User: The target is the LGFP repeat-containing protein from Rhodococcus: MSVEGAVNSSETYAGLEVFECQFERFALEHPWIGRRTGDLMLAPRGGGLLEFQHATVFALPDGGAHEVHGEILAWYLAHGGPSGTLGYPLSNEKRTPTGHGRYNSFEGGTVGWLPGVGAFLMG

The starting antibody Fv, numbered sequentially along each chain, is: VH: QVQLVQSGAEVKKPGASVKVSCKAFGYTFTSYYMHWVRQAPGQGLEWVGWIYPGSGDTNYAQKFQGRVTMTRDTSISTAYMELSRLRSDDTAVYYCARFAAGPDSNGIWGQGTMVTVSS VL: DIQMTQSPSSVSASVGDRVTIACRASESVENYLNWYQQRPGKAPQLLIYAADNLESGVPSRFSGSGSGTDFTLTINSLQPEDFATYYCQQLFSDSHTFGGGTKLEIK

Predicted complex (target, then binder):
Amino acid sequence: MSVEGAVNSSETYAGLEVFECQFERFALEHPWIGRRTGDLMLAPRGGGLLEFQHATVFALPDGGAHEVHGEILAWYLAHGGPSGTLGYPLSNEKRTPTGHGRYNSFEGGTVGWLPGVGAFLMG
Amino acid sequence: QVQLVQSGAEVKKPGASVKVSCKAFGYTFTSYYMHWVRQAPGQGLEWVGWIYPGSGDTNYAQKFQGRVTMTRDTSISTAYMELSRLRSDDTAVYYCARFAAGPDSNGIWGQGTMVTVSS
Amino acid sequence: DIQMTQSPSSVSASVGDRVTIACRASESVENYLNWYQQRPGKAPQLLIYAADNLESGVPSRFSGSGSGTDFTLTINSLQPEDFATYYCQQLFSDSHTFGGGTKLEIK
């Protein structure tokens, strides 16, 4: 697996191994996301992401891994993903208290989802 | 700049079908649900259904199940609603719309398409 | 389906009056409730989203309140352009039903 533009090969290699282990463990704990479908990618602020069949998993070096999927993921990536104003996810996708909607928390806000509306910025 | 432009008025006989188009401009067509809403002369708004253009998934009001088909062509950013076995009480203005639920989304309606069903 | 009931079905008022329009849902829709204005011969226009948030460009004399099942649209100091029909709509369920409408007429 290759990473473009490596700055320090020993730090980059060690960082990639940490993310590989973290994301593979996340996939074992969440088998519904399926198999990985891409290479591990480095992201802003030393973070990483890895695509799976049914979700993308994101993490900062000192943070937990969190999945984003479906229409929330599409919205998030269209608004800059980890490079945008939301930064990294702070949660996996959750159901709203009433169970009719979905959301993910991010450093810069919350993205919600409702049937027939799609994804939208909650706040 | 964001707008929805619908096809022109239609006159149909009972038993025929009508297909109304709605072309989207100024936003990513595949990322937002498209709704169809109708309004008979002098009556209120009646929700017909939605399509999600990214997947093609649809959901129809029970009243229209079996008579309505919603499709899209993502290459030209256009949604379609086809209503079959037309009756005189299907005479209405048919709107396409995108609904808002948060500050980052715009509630946008097409200009409407008058469909008249008469013998 | 969630039923949306508006009251009154019509109201007569004068320029400068304050008008309230009620909308009740048959079950909770949380705050996922929009208000629309429709002038004769025109498509509906969004006034309020998420129960109490004013859409960009809408005059501040319009306001919304409520959550759960009971919602209110208030128009302070009516203007001539406000004589129209008003609709509520829930966006909570995947069938996005409308209220029956409230026609606001000049007295």

Expert: All structures and binding effects here come from a model's predictions, not from measurements.

User: What does heavy-chain Gly102 to Val do?

Expert: The glycine only grazes target Phe120 and Leu121. The substitution ranks worse. The model cannot place this variant reliably; the loop may need glycine's small size or flexibility.

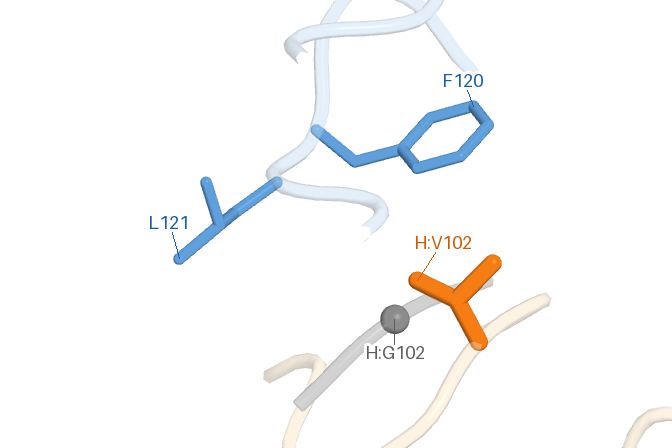
Heavy-chain Gly102 to Val, old residue gray and new orange, with target Phe120 and Leu121 in blue. Only one of the repeated predictions is pictured each time, with dashes for its possible hydrogen bonds; the text goes by what most predictions agree on, which may be fewer bonds.

User: And heavy-chain Trp50 to Thr?

Expert: The tryptophan rests against target Gly116. The predicted effect is negative, with no dependable binding arrangement. Threonine probably cannot cover the exposed backbone as a broad ring does.

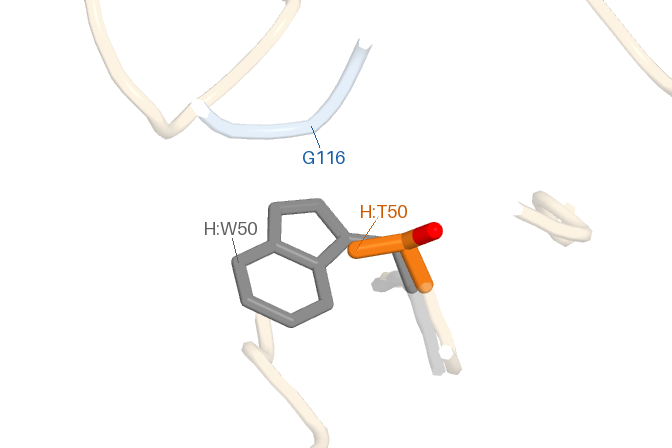
Heavy-chain Trp50 to Thr, overlaid on the earlier pose, with target Gly116.

User: What about heavy-chain Tyr33 to Arg with heavy-chain Gly102 to Leu?

Expert: The tyrosine hydrogen-bonds to target Glu71 and lies against it and Gly116 through Gly118; the glycine skims target Phe120 and Leu121. The pair is predicted to impair binding. Placement becomes uncertain, and neither substitution can be blamed individually.

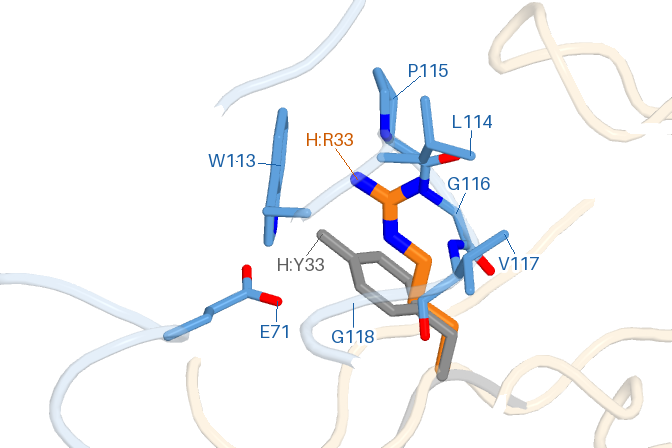
Heavy-chain Tyr33 to Arg, overlaid on the earlier pose, with target Glu71 and Trp113 through Gly118.

User: Heavy-chain His35 to Gln?

Expert: The histidine contacts target Gly116 and hydrogen-bonds to its backbone. Glutamine is inferior by the score and yields no trustworthy pose. The rigid ring may position that bond better.

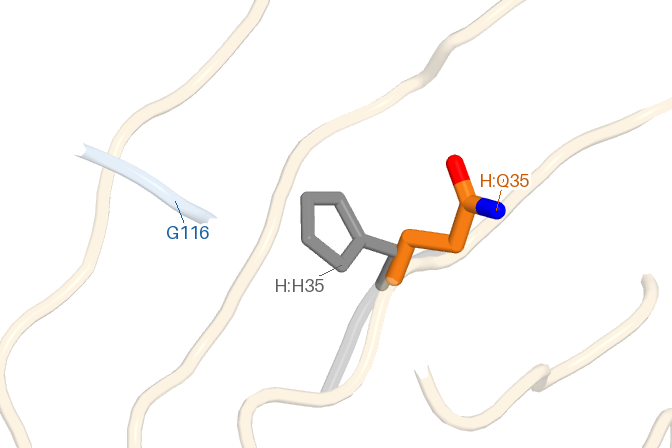
Heavy-chain His35 to Gln, overlaid on the earlier pose, with target Gly116.

User: How does light-chain Glu30 to Gln fare?

Expert: The glutamate touches and hydrogen-bonds to target Thr98. This step ranks worse. The docking is too uncertain for contacts to explain why.

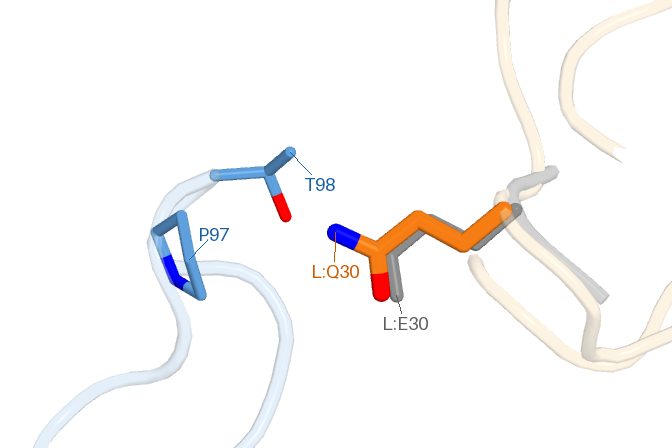
Light-chain Glu30 to Gln, with target Pro97 and Thr98.

User: And heavy-chain Asp104 to Pro?

Expert: The aspartate sits against target Trp75 and Leu121, hydrogen-bonding to the former and to the latter's backbone. Predicted binding is essentially unchanged. Proline merely brushes target Trp75 and His79, so those bonds seem dispensable, or loop stiffening compensates. The aspartate stays.

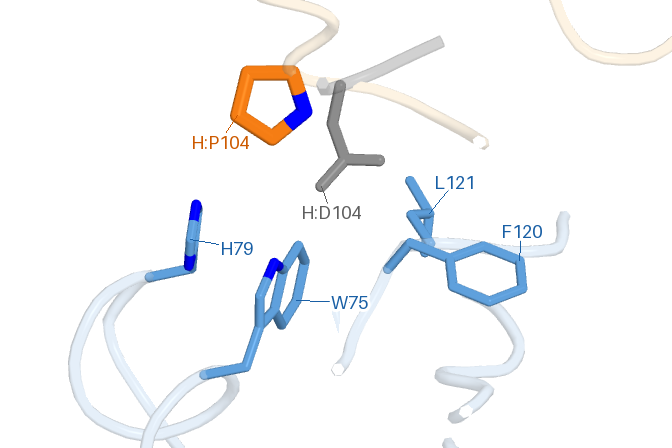
Heavy-chain Asp104 to Pro, with target Trp75, His79, Phe120 and Leu121.

User: Light-chain Leu91 to Gln?

Expert: The leucine leans on target Val117. The modelled interface deteriorates, leaving no reliable pose. A polar amide is probably a poor partner for that nonpolar side chain.

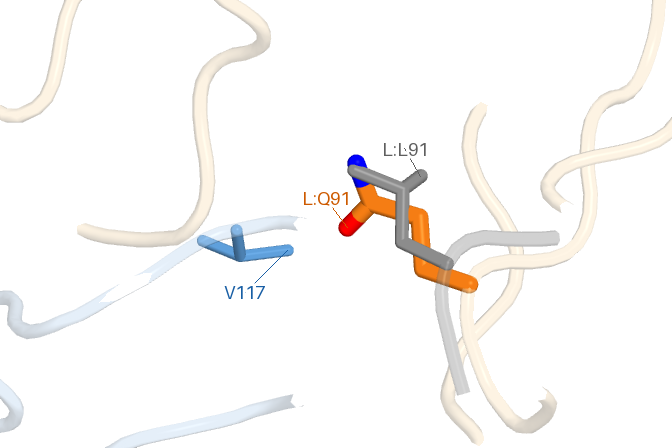
Light-chain Leu91 to Gln, with target Val117.

User: What about heavy-chain Ala101 to Leu with light-chain Phe92 to Leu?

Expert: The alanine contacts target Phe120, and the phenylalanine target Thr98 and His100. The pair is predicted to improve binding and replaces the starting design as the baseline. Both leucines retain those contacts, and heavy-chain Leu101 also reaches target Val117, while light-chain His96 loses its packing against target Gly116. Better nonpolar fit is plausible, but this step cannot separate the substitutions.

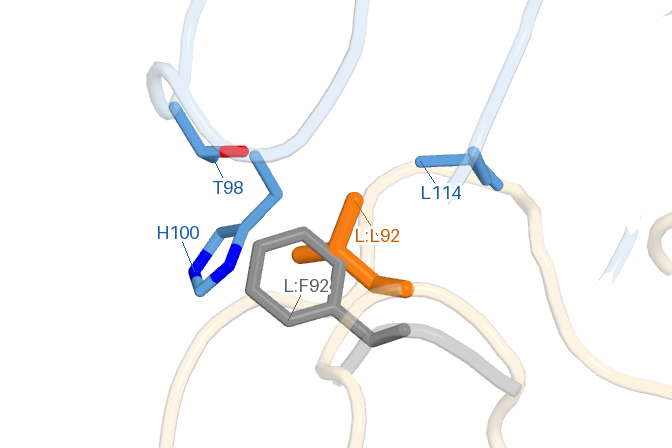
Light-chain Phe92 to Leu, with target Thr98, His100 and Leu114.

User: And light-chain Glu30 to Leu?

Expert: The glutamate now lies against target Thr98, hydrogen-bonding to its side chain and backbone. The variant ranks about level, so the baseline stands. Leucine keeps only the packing, which may suffice here. Elsewhere, heavy-chain Tyr33 gains contact with target Pro115 but loses its bond to target Glu71, and some heavy-chain packing against target Trp75 and Leu121 disappears.

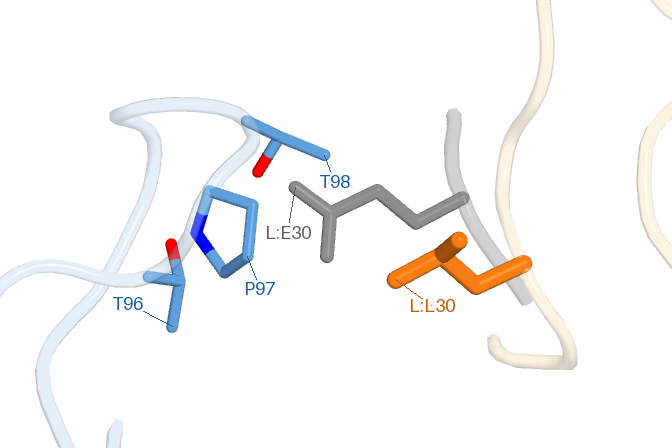
Light-chain Glu30 to Leu, with target Thr96, Pro97 and Thr98.

User: Light-chain Leu91 to Val together with light-chain His96 to Gln?

Expert: The leucine meets target Val117, while the histidine scarcely reaches target Pro115 and Gly116. The predicted effect is negative. Yet valine still meets target Val117, and glutamine contacts target Gly116 and hydrogen-bonds to the target Pro115 backbone. The contacts do not explain the decline.

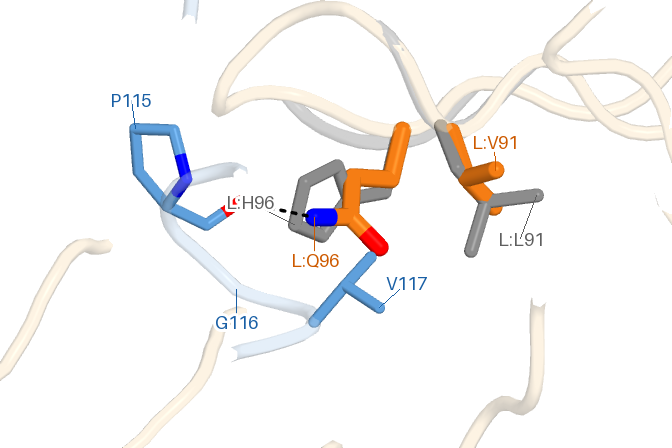
Light-chain Leu91 to Val and His96 to Gln, with target Pro115, Gly116 and Val117.

User: What does heavy-chain Tyr52 to Asn do?

Expert: In this baseline, the tyrosine makes only glancing contact with target Glu71. The modelled interface improves, and the substitution is carried forward. Asparagine hydrogen-bonds to that glutamate, and heavy-chain Asp104 gains packing against target Phe120 and Leu121. A short donor apparently suits the carboxylate better than a bulky ring.

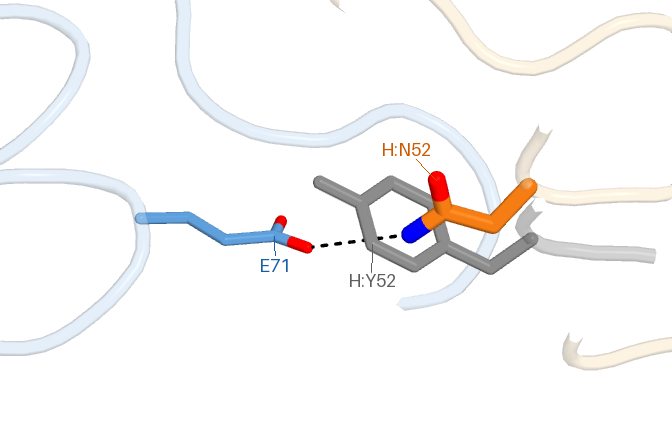
Heavy-chain Tyr52 to Asn, with target Glu71.

User: And heavy-chain Leu101 to Ala?

Expert: The leucine spans target Val117 and Phe120. The two designs are comparable by the score, and leucine stays. Alanine retains only target Phe120, while light-chain Glu30 gains a hydrogen bond to target Thr96. This suggests light-chain Leu92 mattered more in the earlier pair, though the baseline has since changed.

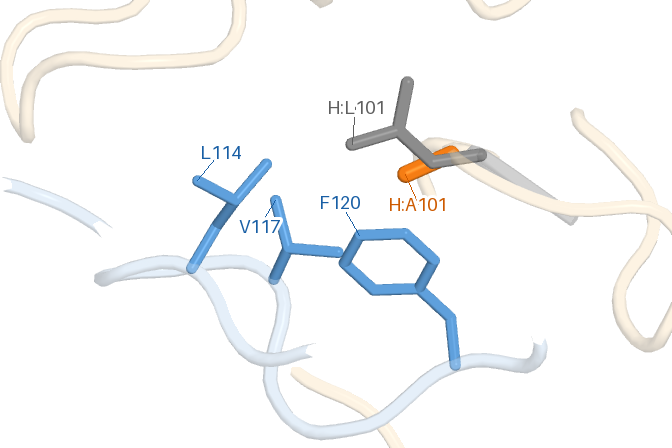
Heavy-chain Leu101 to Ala, with target Leu114, Val117 and Phe120.

User: Light-chain Tyr32 to Phe?

Expert: The tyrosine lies against target Leu114 and Phe120. Phenylalanine is superior by the score and joins the baseline. It keeps both contacts and adds target Met122, while light-chain Glu30 gains a hydrogen bond to target Thr96 and contact with target Pro97. Shedding the hydroxyl probably lets the ring settle into this hydrophobic patch.

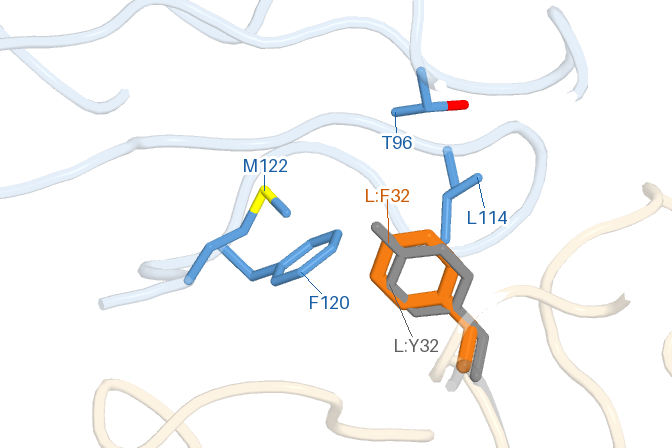
Light-chain Tyr32 to Phe, with target Thr96, Leu114, Phe120 and Met122.

User: How about heavy-chain Asn52 to Tyr with light-chain Leu92 to His?

Expert: The asparagine hydrogen-bonds to target Glu71; the leucine contacts target Thr98 and His100. This step ranks far worse. Histidine keeps both contacts and adds a hydrogen bond to target Thr98, but tyrosine forfeits the bond to target Glu71, and heavy-chain Tyr33 and Asp104 lose some packing. Undoing the asparagine's gain likely contributes; histidine's share is unknown.

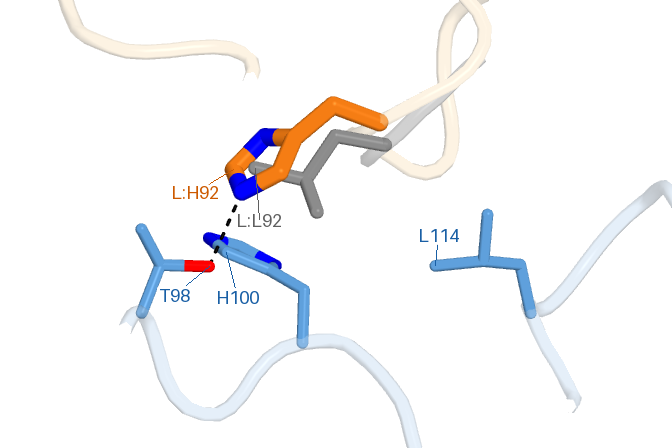
Light-chain Leu92 to His, with target Thr98, His100 and Leu114.

User: And light-chain Glu30 to Phe?

Expert: The glutamate now hydrogen-bonds to target Thr96 and Thr98 and rests on target Pro97 and Thr98. The modelled interface deteriorates sharply. Phenylalanine keeps only packing against target Thr98, and heavy-chain Asp104 loses its hold on target Phe120 and Leu121. Since leucine is tolerated on an earlier baseline, the ring's bulk may matter alongside the lost bonds.

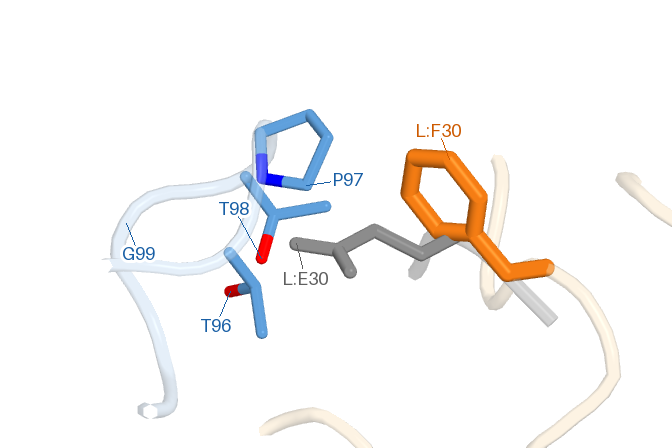
Light-chain Glu30 to Phe, with target Thr96 through Gly99.

User: Heavy-chain Gly102 to Glu with light-chain Ser28 to Arg?

Expert: The glycine lightly touches target Phe120 and Leu121, and the serine grazes target Thr98. The predicted effect is strongly negative. Glutamate hydrogen-bonds to target Trp75 and contacts target Phe120, while arginine finds no stable partner. The antibody shifts, breaking the bonds from heavy-chain Asn52 to target Glu71 and heavy-chain Asp104 to target Trp75. Crowding at the glycine site would fit the earlier steps, though neither substitution is isolated.

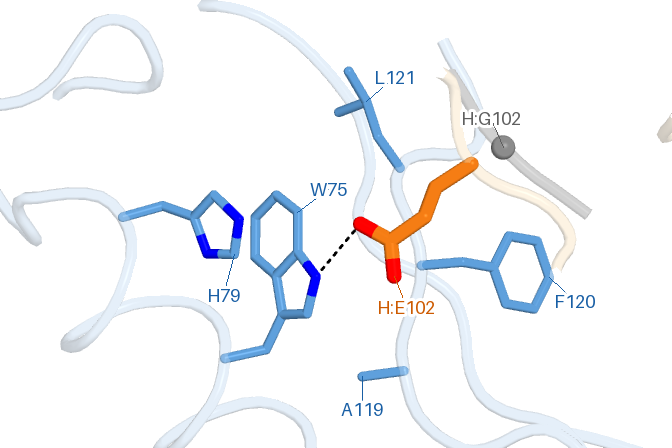
Heavy-chain Gly102 to Glu, with target Trp75, His79 and Ala119 through Leu121.

User: Which design ranks best overall?

Expert: The one carrying heavy-chain Tyr52 to Asn and Ala101 to Leu, plus light-chain Tyr32 to Phe and Phe92 to Leu. It ranks far better than the start, with a confidently predicted interface.

Its sequence is: VH: QVQLVQSGAEVKKPGASVKVSCKAFGYTFTSYYMHWVRQAPGQGLEWVGWINPGSGDTNYAQKFQGRVTMTRDTSISTAYMELSRLRSDDTAVYYCARFALGPDSNGIWGQGTMVTVSS VL: DIQMTQSPSSVSASVGDRVTIACRASESVENFLNWYQQRPGKAPQLLIYAADNLESGVPSRFSGSGSGTDFTLTINSLQPEDFATYYCQQLLSDSHTFGGGTKLEIK

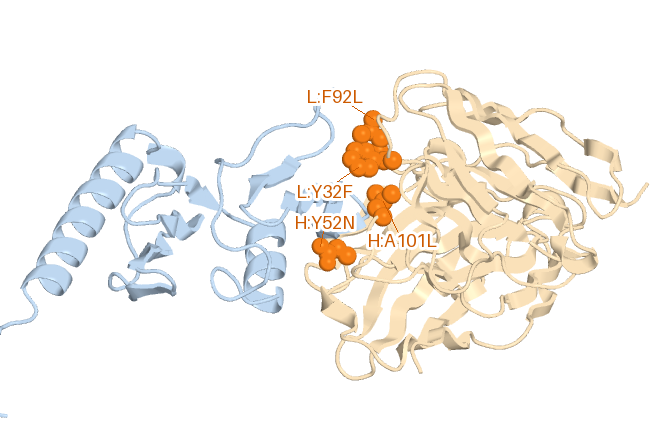
The final complex, target pale blue and antibody pale orange, with substituted side chains as orange spheres.

User: What does this target want from a binder?

Expert: The predictions favor nonpolar cover for target Leu114, Val117, Phe120 and Met122, supplied by light-chain Phe32 and Leu91 and by leucine or alanine at heavy-chain 101. Around target Gly116 they favor the rings of heavy-chain His35 and Trp50, alongside heavy-chain Tyr33, which is never changed alone. Target Glu71 suits a short hydrogen-bond donor, heavy-chain Asn52. The target's Thr98 loop is met by light-chain Leu92 and Glu30. Heavy-chain Asp104 bonds to target Trp75 and Leu121, although proline ranks similarly.

The predictions argue against enlarging heavy-chain Gly102, putting glutamine at light-chain 91, or putting glutamine or phenylalanine at light-chain 30. They also caution against choosing by new hydrogen bonds alone, since several variants gain one and still rank worse.